Fitting an antibody to the helical face of ClpS

This site asks a binder to cover aromatic rings that shun water while also satisfying the charged and polar groups among them, all on the uneven surface of helices and loops. The target is bacterial ClpS, an adapter protein for the ATP-dependent Clp protease, and the binder is an antibody's pair of variable domains.

Target sequence: MIVAESTPRQKQSPQTAAQTQPAEAWRVVVLNDPVNRMSYVVMVLRRVFGFDEPRARQHMLQVHEQGRSIVWTGTREQAEAHLFSLHQWHLTAIIQADETS

Starting antibody: VH: EVQLLESGGGVVQPGGSLRLSCAASGFTLSTVPMNWVRQAPGRGLEWVSAIAKTASYAYYADSVKGRFTISRDNSKNTLYLQMNSLRAEDTAVYYCAKPYIDDDDEITENSLAYWGQGTLVTVSS VL: DIVMTQSPLSLPVTPGEPASISCRSSQSLLDGAGISLLDWYLQKPGQSPQLLIYLASNRLSGVPDRFSGSGSGTDFTLKISRVEAEDVGVYYCMQNLQAPLTFGQGTRLEIK

Backbone model:
């Protein structure tokens, strides 16, 4: 059978012409942002990921203290969807492929 | 006061190119995501593209991927849409739009509360 | 893509009477906190779209209280308690849960 699917969502990630691989885990990483209040970060994490308040606060403190926090890991398609949501909520965020799969 | 002012529309032949500009005032363009939305004459609204705070992340509707590029110039507080390989179905009024940002407490909405007046792009031979 | 379906597409209304516009999404618009990410816009003749309702039920400041939004998940309604002449135009629902952002087809409200 021909594997016709070369890459999903190519335009969202210009150099994503990856061949078929074992399922990769993609991380969603929130970065420190001098504009956003700590309470706002907590609210967005709760809305995007459904965290309860203690978990959202833990991630927010990691961002504040360590400059970044990994808030989600999963498929590339879902990581891109979460990234879009975080960007629409005005957080600074990136996605990264998890090298250890 | 937030204001958005699009320009750069015009008449162009199929296969041609145009660059749209959206001059922003009343806020710093690089602190929020920005959007382009278009409307073909007599038709509904279609989201075209968004750019995140960081210029390394841009999003596009499938209908324009590979042909359109969203960008911004922070020194001019201006958003751009580079449109290449234009087709008749790209004929539309193009709006730039900014999300609502509520500084009250912890509540912020990402709904498109500020729109420019639009600029018309006509693709015809 | 999330498909947004509005009904009716044309809505003639007698001034002073109520109006109701339905919007249905092809999948749930609930975010992780249980908030529905659905907006309502009005485009008056010759004007740019304007936001009326955000997060399904919240009126933007300056929008008259005769406008109200309701619904959750996949089924949403915009109501106008007493239509005025200035309310004519095309109403759009939009989901902002995920890219691509998608609009309903629009409902044209007209005075009959």
């Amino acid at each position: 059978m021909i594997v016709a699917e070369s890459t999903p969502r190519q335009k969202q990630s210009p150099q994503t012409a990856a061949q078929t691989q074992p399922a990769e885990a993609w991380r969603v990483v929130v970065l420190n942002d001098p504009v956003n209040r700590m309470s706002y970060v907590v609210m967005v994490l709760r809305r995007v990921f459904g965290f309860d308040e203690p978990r959202a606060r833990q991630h927010m403190l990691q961002v504040h203290e360590q400059g970044r926090s990994i808030v989600w890991t999963g498929t590339r398609e879902q990581a891109e969807a979460h990234l879009f949501s975080l960007h629409q909520w005005h957080l600074t965020a990136i996605i990264q492929a998890d090298e250890t799969s | 006061e937030v204001q958005l002012l699009e320009s750069g529309g015009g008449v162009v032949q199929p296969g041609g190119s145009l660059r749209l500009s959206c001059a922003a005032s009343g806020f710093t363009l690089s602190t929020v995501p920005m959007n382009w939305v278009r409307q073909a004459p007599g038709r509904g609204l279609e989201w075209v593209s968004a750019i995140a705070k960081t210029a390394s992340y841009a999003y596009y509707a499938d209908s324009v991927k590979g042909r359109f590029t969203i960008s911004r110039d922070n020194s001019k507080n201006t958003l751009y849409l580079q449109m290449n390989s234009l087709r008749a179905e790209d004929t539309a009024v193009y709006y730039c739009a900014k999300p609502y940002i509520d500084d009250d407490d912890e509540i912020t909405e990402n709904s498109l509360a500020y729109w420019g007046q639009g600029t018309l792009v006509t693709v015809s031979s | 893509d999330i498909v947004m379906t509005q009904s009716p597409l044309s809505l003639p209304v007698t001034p002073g009477e109520p109006a109701s516009i339905s919007c249905r999404s092809s999948q749930s618009l609930l975010d992780g906190a249980g908030i529905s990410l659905l907006d309502w816009y009005l485009q008056k003749p010759g004007q740019s779209p304007q936001l009326l309702i955000y997060l399904a039920s919240n009126r933007l400041s300056g929008v008259p209280d005769r406008f109200s939004g309701s619904g959750s998940g996949t089924d949403f309604t915009l109501k106008i308690s007493r239509v005025e002449a200035e309310d004519v135009g095309v109403y759009y629902c939009m989901q902002n849960l995920q890219a691509p952002l998608t609009f309903g087809q629009g409902t044209r409200l007209e005075i009959k």

All structures here are predictions, and every outcome is computed from them rather than measured. Numbering runs sequentially along each chain. Antibody residues are marked heavy-chain or light-chain; all others belong to the target.

Step 1 mutates heavy-chain alanine 50 and threonine 108, both to tyrosine. The alanine grazes target Phe84 and Gln88, and the threonine rests against Tyr40. Computed binding goes down sharply, and the model finds no reliable placement for the antibody. One or both rings may be too large for the available space.

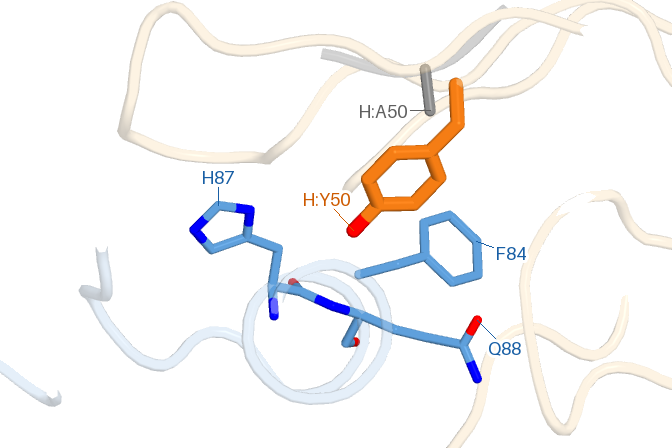
Heavy-chain alanine 50 to tyrosine near target Phe84, His87 and Gln88, with the old side chain gray, the new one orange and target residues blue. In every panel, a dashed line is a polar contact in that particular model; the text follows the consensus of the predictions, so the two can differ.

Step 2 pairs heavy-chain asparagine 35 to threonine with light-chain glycine 32 to arginine. The asparagine brushes target Gln88, while the glycine makes a backbone-to-backbone hydrogen bond with Arg47. Predicted affinity falls steeply, leaving no trustworthy complex. A bulky positive side chain beside Arg47 is a plausible cause, though the mutations are not separated.

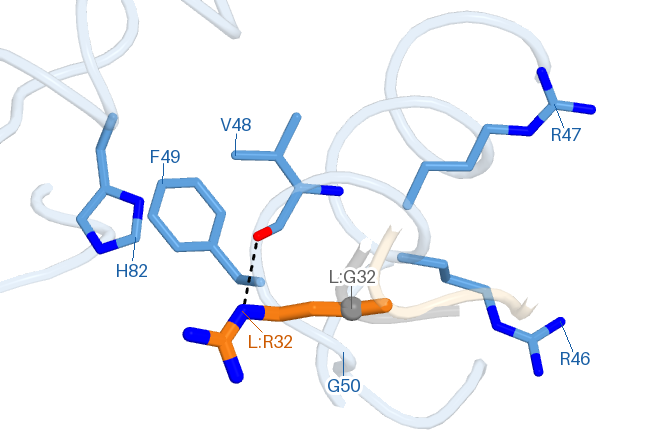
Light-chain glycine 32 to arginine, with target Arg46 through Gly50.

Step 3 changes heavy-chain proline 33 to tyrosine and lysine 53 to histidine. The proline lies against target His87, Gln88 and His90; the lysine forms a salt bridge with Asp33, touches His90 and hydrogen-bonds to its backbone. The variant is less likely to bind, by the model. The tyrosine reaches Phe84 and the histidine keeps the His90 contacts, but the salt bridge disappears and the antibody shifts, losing hydrogen bonds to Ile95 and Ser85. Those losses may outweigh the added packing.

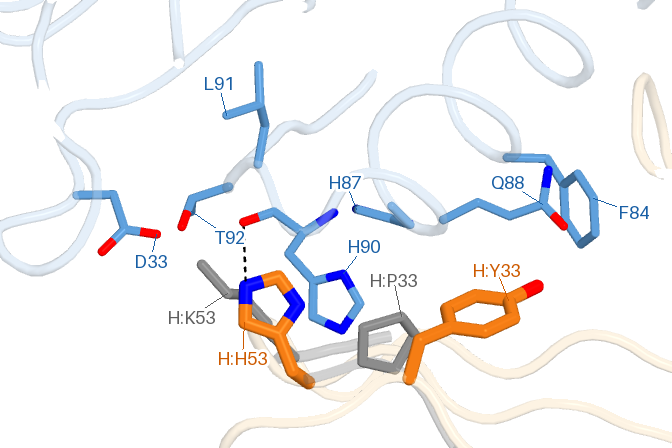
Heavy-chain proline 33 to tyrosine and lysine 53 to histidine, with target Asp33, Phe84, His87 and His90.

Step 4 mutates only light-chain glycine 32 to aspartate, at the backbone contact with target Arg47. Computed binding goes down a long way, with no dependable docking. Since a negative side chain fares as badly as the positive one, the likely need is for glycine's small size or backbone freedom.

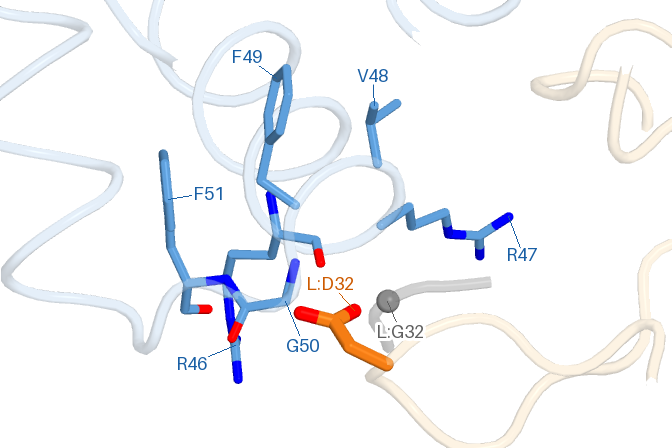
Light-chain glycine 32 to aspartate, overlaid on the earlier complex near target Arg46 through Phe51.

Step 5 combines heavy-chain tyrosine 59 to serine and asparagine 110 to phenylalanine. The tyrosine covers target Phe84 and hydrogen-bonds to His87, and the asparagine sits against Gln88 and Trp89. The model rates binding far less likely and cannot settle on an arrangement. Removing one ring could leave a hollow, and adding another could crowd the helix.

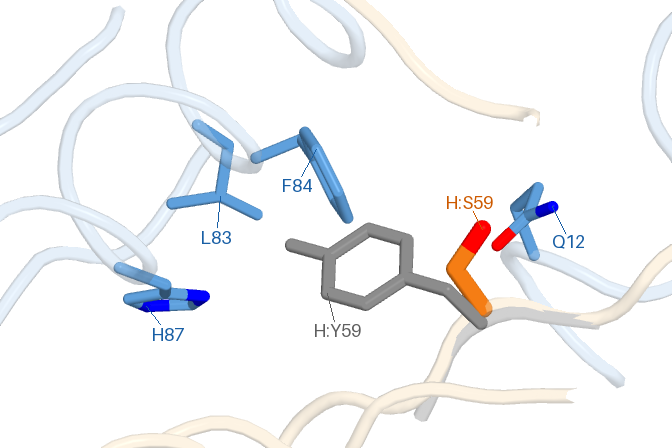
Heavy-chain tyrosine 59 to serine, overlaid on the earlier complex with target Leu83, Phe84 and His87.

Step 6 takes light-chain leucine 97 to phenylalanine and leucine 101 to glycine. The first hydrogen-bonds through its backbone to target Ser85, and the second contacts Phe84. Predicted affinity falls heavily, and the antibody's position becomes uncertain. Stripping nonpolar cover from Phe84 may contribute.

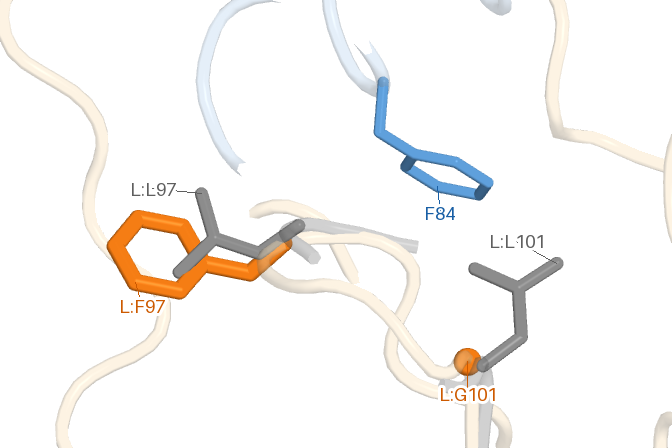
Light-chain leucine 97 to phenylalanine and leucine 101 to glycine, overlaid on the earlier complex with target Phe84.

Step 7 mutates heavy-chain valine 32 to serine, where the valine leans on target His90. Computed binding goes up, making this the best design so far. The serine hardly reaches His90, but the antibody resettles. Heavy-chain Asn35 gains a hydrogen bond to Gln88, and heavy-chain Thr108 trades packing against Tyr40 for a backbone hydrogen bond to Arg47, while the Ser85 bond is lost. The smaller residue probably helps indirectly, by allowing this shift.

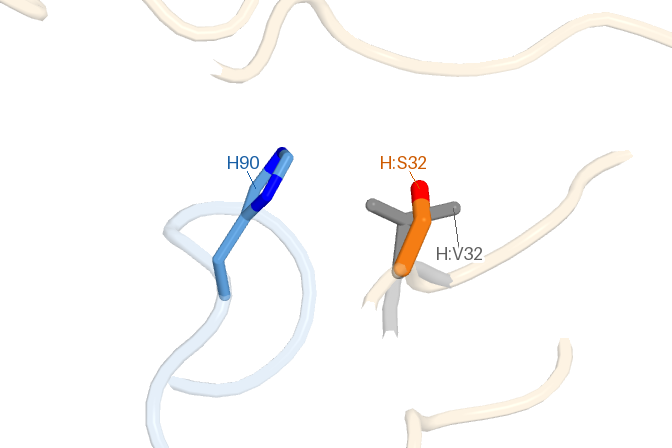
Heavy-chain valine 32 to serine beside target His90.

Step 8, now carrying heavy-chain Ser32, changes heavy-chain lysine 53 to serine at the contact with target Asp33 and His90. Predicted affinity falls. Serine still hydrogen-bonds to His90, but the salt bridge is gone and heavy-chain Pro33 slips off His87 and His90. Together with step 3, this suggests that the lysine's reach and charge help position the antibody.

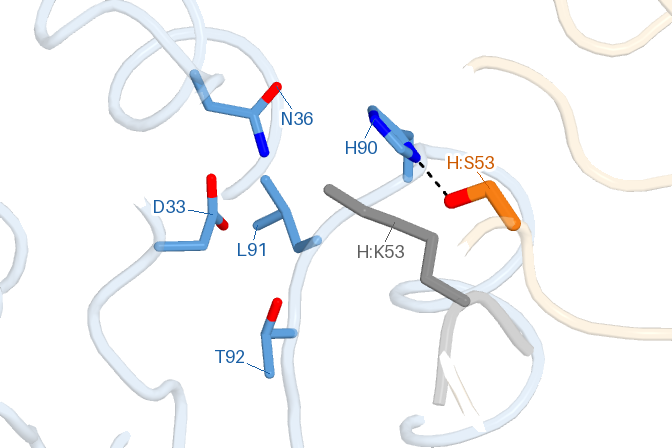
Heavy-chain lysine 53 to serine, with target Asp33, Asn36 and His90.

Step 9 joins heavy-chain proline 33 to phenylalanine with heavy-chain aspartate 103 to glutamine. The proline sits by target His87, Gln88 and His90, and the aspartate only skims Arg37. This variant is more likely to bind, by the model, and both mutations are kept. The phenylalanine spreads over Phe84, His87 and Gln88, and its backbone hydrogen-bonds to His90. The glutamine lies against Tyr40 and hydrogen-bonds to Asn36 and the Arg37 backbone. Heavy-chain Glu109 also pairs with Arg47, though the hydrogen bonds gained in step 7 lapse. Either new side chain could account for the gain.

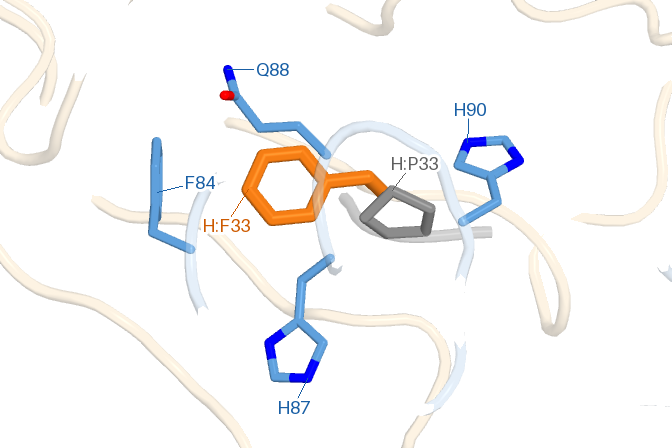
Heavy-chain proline 33 to phenylalanine, with target Phe84, His87, Gln88 and His90.

Step 10 returns heavy-chain glutamine 103 to aspartate and mutates heavy-chain glutamate 109 to alanine. The former holds target Asn36, Arg37 and Tyr40, and the latter bridges to Arg47. Computed binding goes down. The aspartate makes no lasting contact, the alanine merely grazes Trp89, and heavy-chain Ile101 leaves Tyr40 and Trp89. Glutamine's longer, neutral side chain may suit this spot better, but the salt bridge is lost at the same time.

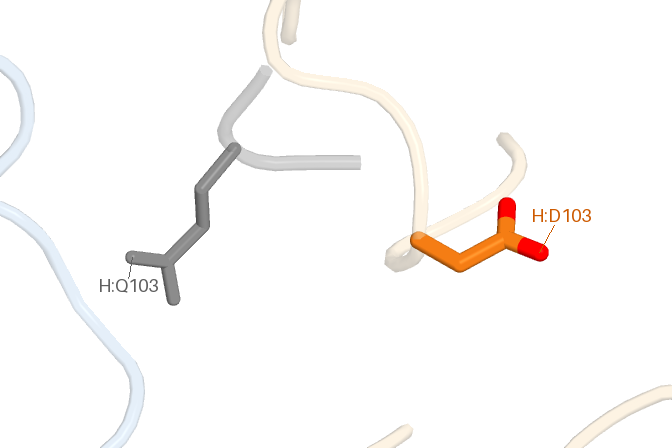
Heavy-chain glutamine 103 to aspartate, with the earlier antibody overlaid on the new complex and no target residue near enough to draw.

Step 11 changes heavy-chain tyrosine 59 to isoleucine and isoleucine 101 to histidine. The tyrosine engages target Phe84 and His87, while the isoleucine nestles among Tyr40, Trp89 and His90. Predicted affinity falls markedly. Position 59 keeps Phe84 but cannot hydrogen-bond to His87, and the histidine retains only His90. Both losses plausibly matter, as a polar ring is a poor substitute for a hydrocarbon in this aromatic cluster.

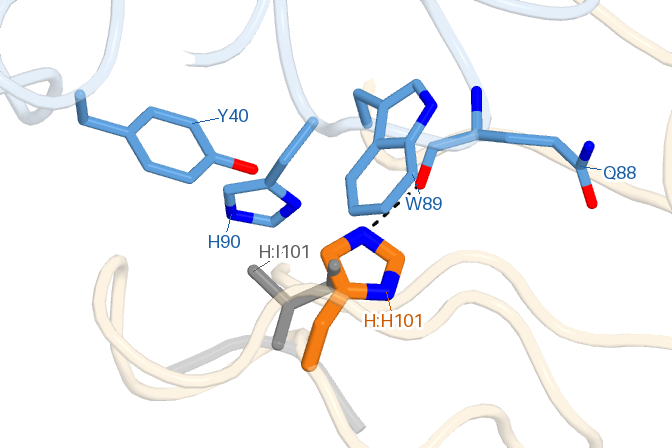
Heavy-chain isoleucine 101 to histidine, with target Tyr40, Trp89 and His90.

Step 12 mutates heavy-chain glutamine 103 to methionine and light-chain glycine 32 to valine. The glutamine hydrogen-bonds to target Asn36 and Arg37, and the glycine to the Arg47 backbone. By the model, binding becomes much less likely. Methionine stays against Asn36 and Tyr40 but gives up the side-chain hydrogen bonds. Valine meets Val48, Phe49 and Gly50, while its loop loses its backbone bonding to Arg47. This again fits a need for glycine, although methionine may share the cost.

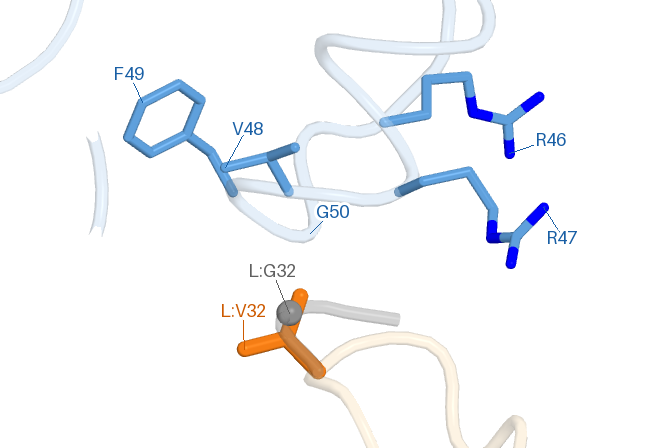
Light-chain glycine 32 to valine, with target Arg46 through Gly50.

Step 13 takes heavy-chain serine 32 to tyrosine and light-chain leucine 37 to phenylalanine. These residues lightly touch target His90 and Arg47, respectively. Computed binding goes down substantially. The tyrosine adds no real contact, and although the phenylalanine reaches Trp89, heavy-chain Ile101 leaves that ring and heavy-chain Glu109 parts from Arg47. The extra bulk may displace better contacts.

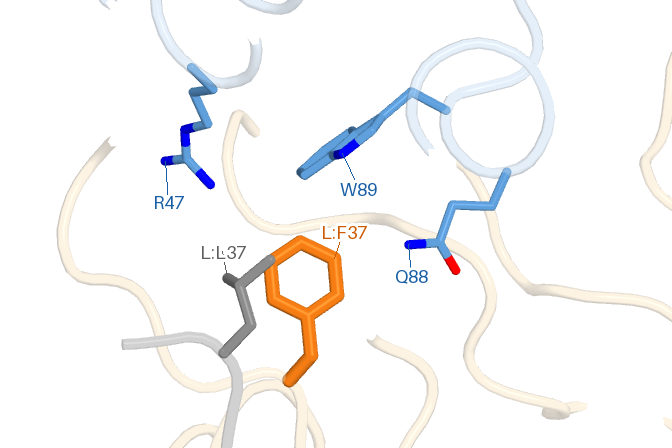
Light-chain leucine 37 to phenylalanine, with target Arg47, Gln88 and Trp89.

Step 14 changes heavy-chain glutamate 109 to arginine, reversing the charge that pairs with target Arg47. Predicted affinity holds about level, and the glutamate stays. Arginine hydrogen-bonds to Ser85 and lies along Gln88 and Trp89, perhaps offsetting the lost salt bridge. That bridge thus seems replaceable, which points toward heavy-chain Gln103 as the more important loss in step 10.

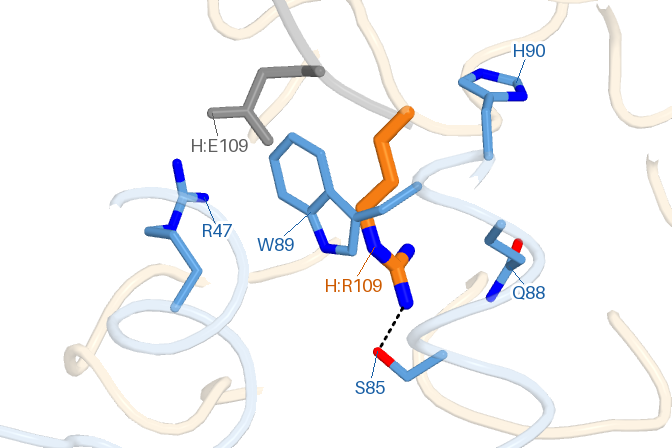
Heavy-chain glutamate 109 to arginine, with target Arg47, Ser85, Gln88 and Trp89.

Step 15 mutates heavy-chain phenylalanine 33 to histidine, replacing the ring that covers target Phe84, His87 and Gln88. The variant is far less likely to bind, by the model, and has no credible docked position. Aromatic character alone seems insufficient: this patch probably prefers a nonpolar surface, which proline and phenylalanine both supply.

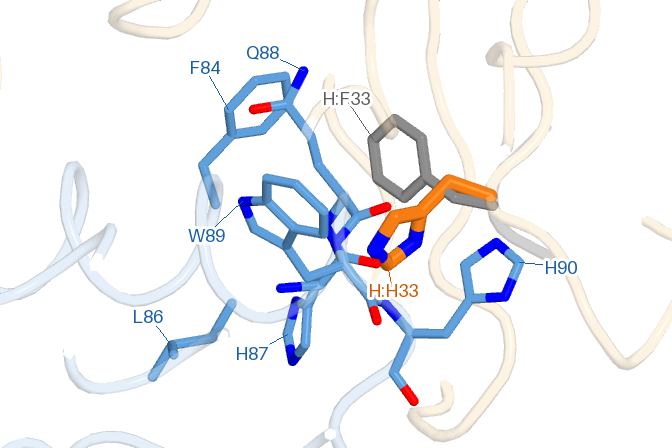
Heavy-chain phenylalanine 33 to histidine, overlaid on the earlier complex with target Phe84, His87, Gln88 and His90.

Step 16 pairs heavy-chain tyrosine 57 to glycine with light-chain aspartate 31 to methionine. The tyrosine lies across target Leu83, His87 and Ile94, and the aspartate forms a salt bridge with Arg47. Computed binding goes down. Glycine scarcely reaches His87, and methionine exchanges the charge pair for packing against Arg47, Val48 and Trp89. The new packing apparently cannot repay what is lost.

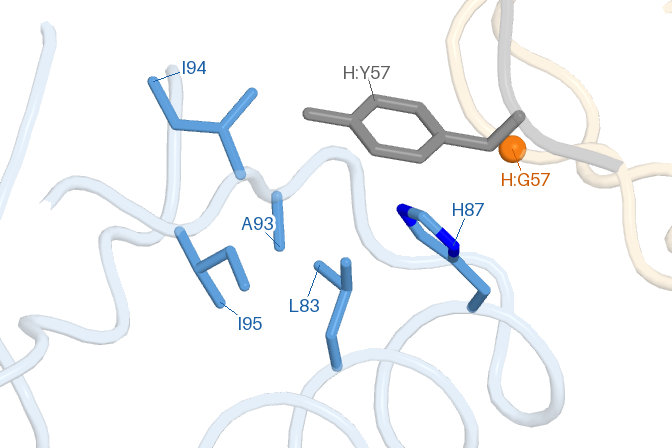
Heavy-chain tyrosine 57 to glycine, with target Leu83, His87 and Ile94.

Step 17 changes heavy-chain glutamate 109 to serine and light-chain leucine 37 to glutamate. The old glutamate bridges to target Arg47, which the leucine only brushes. Predicted affinity rises, and both mutations enter the best design so far. The serine just touches Trp89, light-chain Glu37 takes over the salt bridge, and heavy-chain Thr108 regains its backbone hydrogen bond to Arg47. The negative charge may be better placed on the light chain, though neither mutation is tested alone.

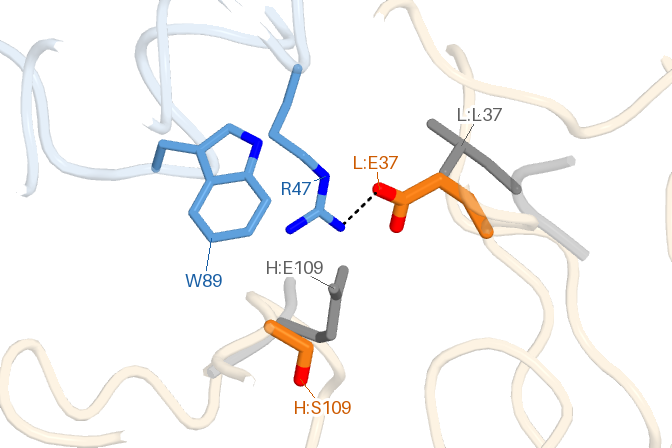
Heavy-chain glutamate 109 to serine and light-chain leucine 37 to glutamate, with target Arg47 and Trp89.

Step 18 mutates heavy-chain threonine 31 to isoleucine and light-chain alanine 99 to glycine. The threonine grazes target His90, and the alanine rests on Phe84. Computed binding is essentially unchanged, and neither mutation is kept. The isoleucine remains peripheral and the glycine loosens the Phe84 contact, suggesting that neither position bears much load.

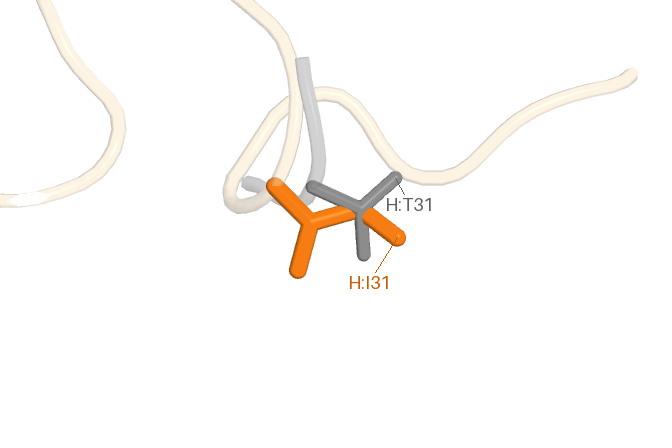
Heavy-chain threonine 31 to isoleucine, with no target residue near enough to draw.

The best design overall comes from step 17, carrying heavy-chain Ser32, Phe33, Gln103 and Ser109 and light-chain Glu37. Its predicted affinity is far above that of the starting antibody, and its interface is modelled with confidence.

Final antibody: VH: EVQLLESGGGVVQPGGSLRLSCAASGFTLSTSFMNWVRQAPGRGLEWVSAIAKTASYAYYADSVKGRFTISRDNSKNTLYLQMNSLRAEDTAVYYCAKPYIDQDDEITSNSLAYWGQGTLVTVSS VL: DIVMTQSPLSLPVTPGEPASISCRSSQSLLDGAGISELDWYLQKPGQSPQLLIYLASNRLSGVPDRFSGSGSGTDFTLKISRVEAEDVGVYYCMQNLQAPLTFGQGTRLEIK

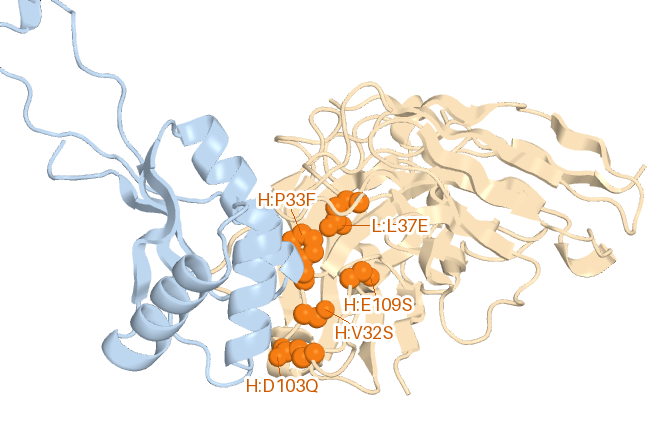
The final complex, with the target pale blue, the antibody pale orange and side chains that differ from the start as orange spheres.

The predictions favor a binder that covers the target helix bearing Leu83, Phe84, His87 and Gln88 with heavy-chain Phe33, Tyr57 and Tyr59, assisted by light-chain Leu101. They favor nonpolar heavy-chain Ile101 among Tyr40, Trp89 and His90, a long positive side chain at heavy-chain 53 for Asp33, and a neutral amide at heavy-chain 103 for Asn36 and Arg37. Target Arg47 is best met by acidic residues at light-chain 31 and 37, with glycine at light-chain 32 making the backbone contact. Heavy-chain 32 does best small, while heavy-chain 109 tolerates variety.

The clearest things to avoid, each shown by a lone mutation, are replacing light-chain Gly32 with aspartate, putting histidine at heavy-chain 33 and shortening heavy-chain Lys53 to serine. Paired mutations also argue, less directly, against removing the contacting tyrosines or adding rings where the antibody barely meets the target.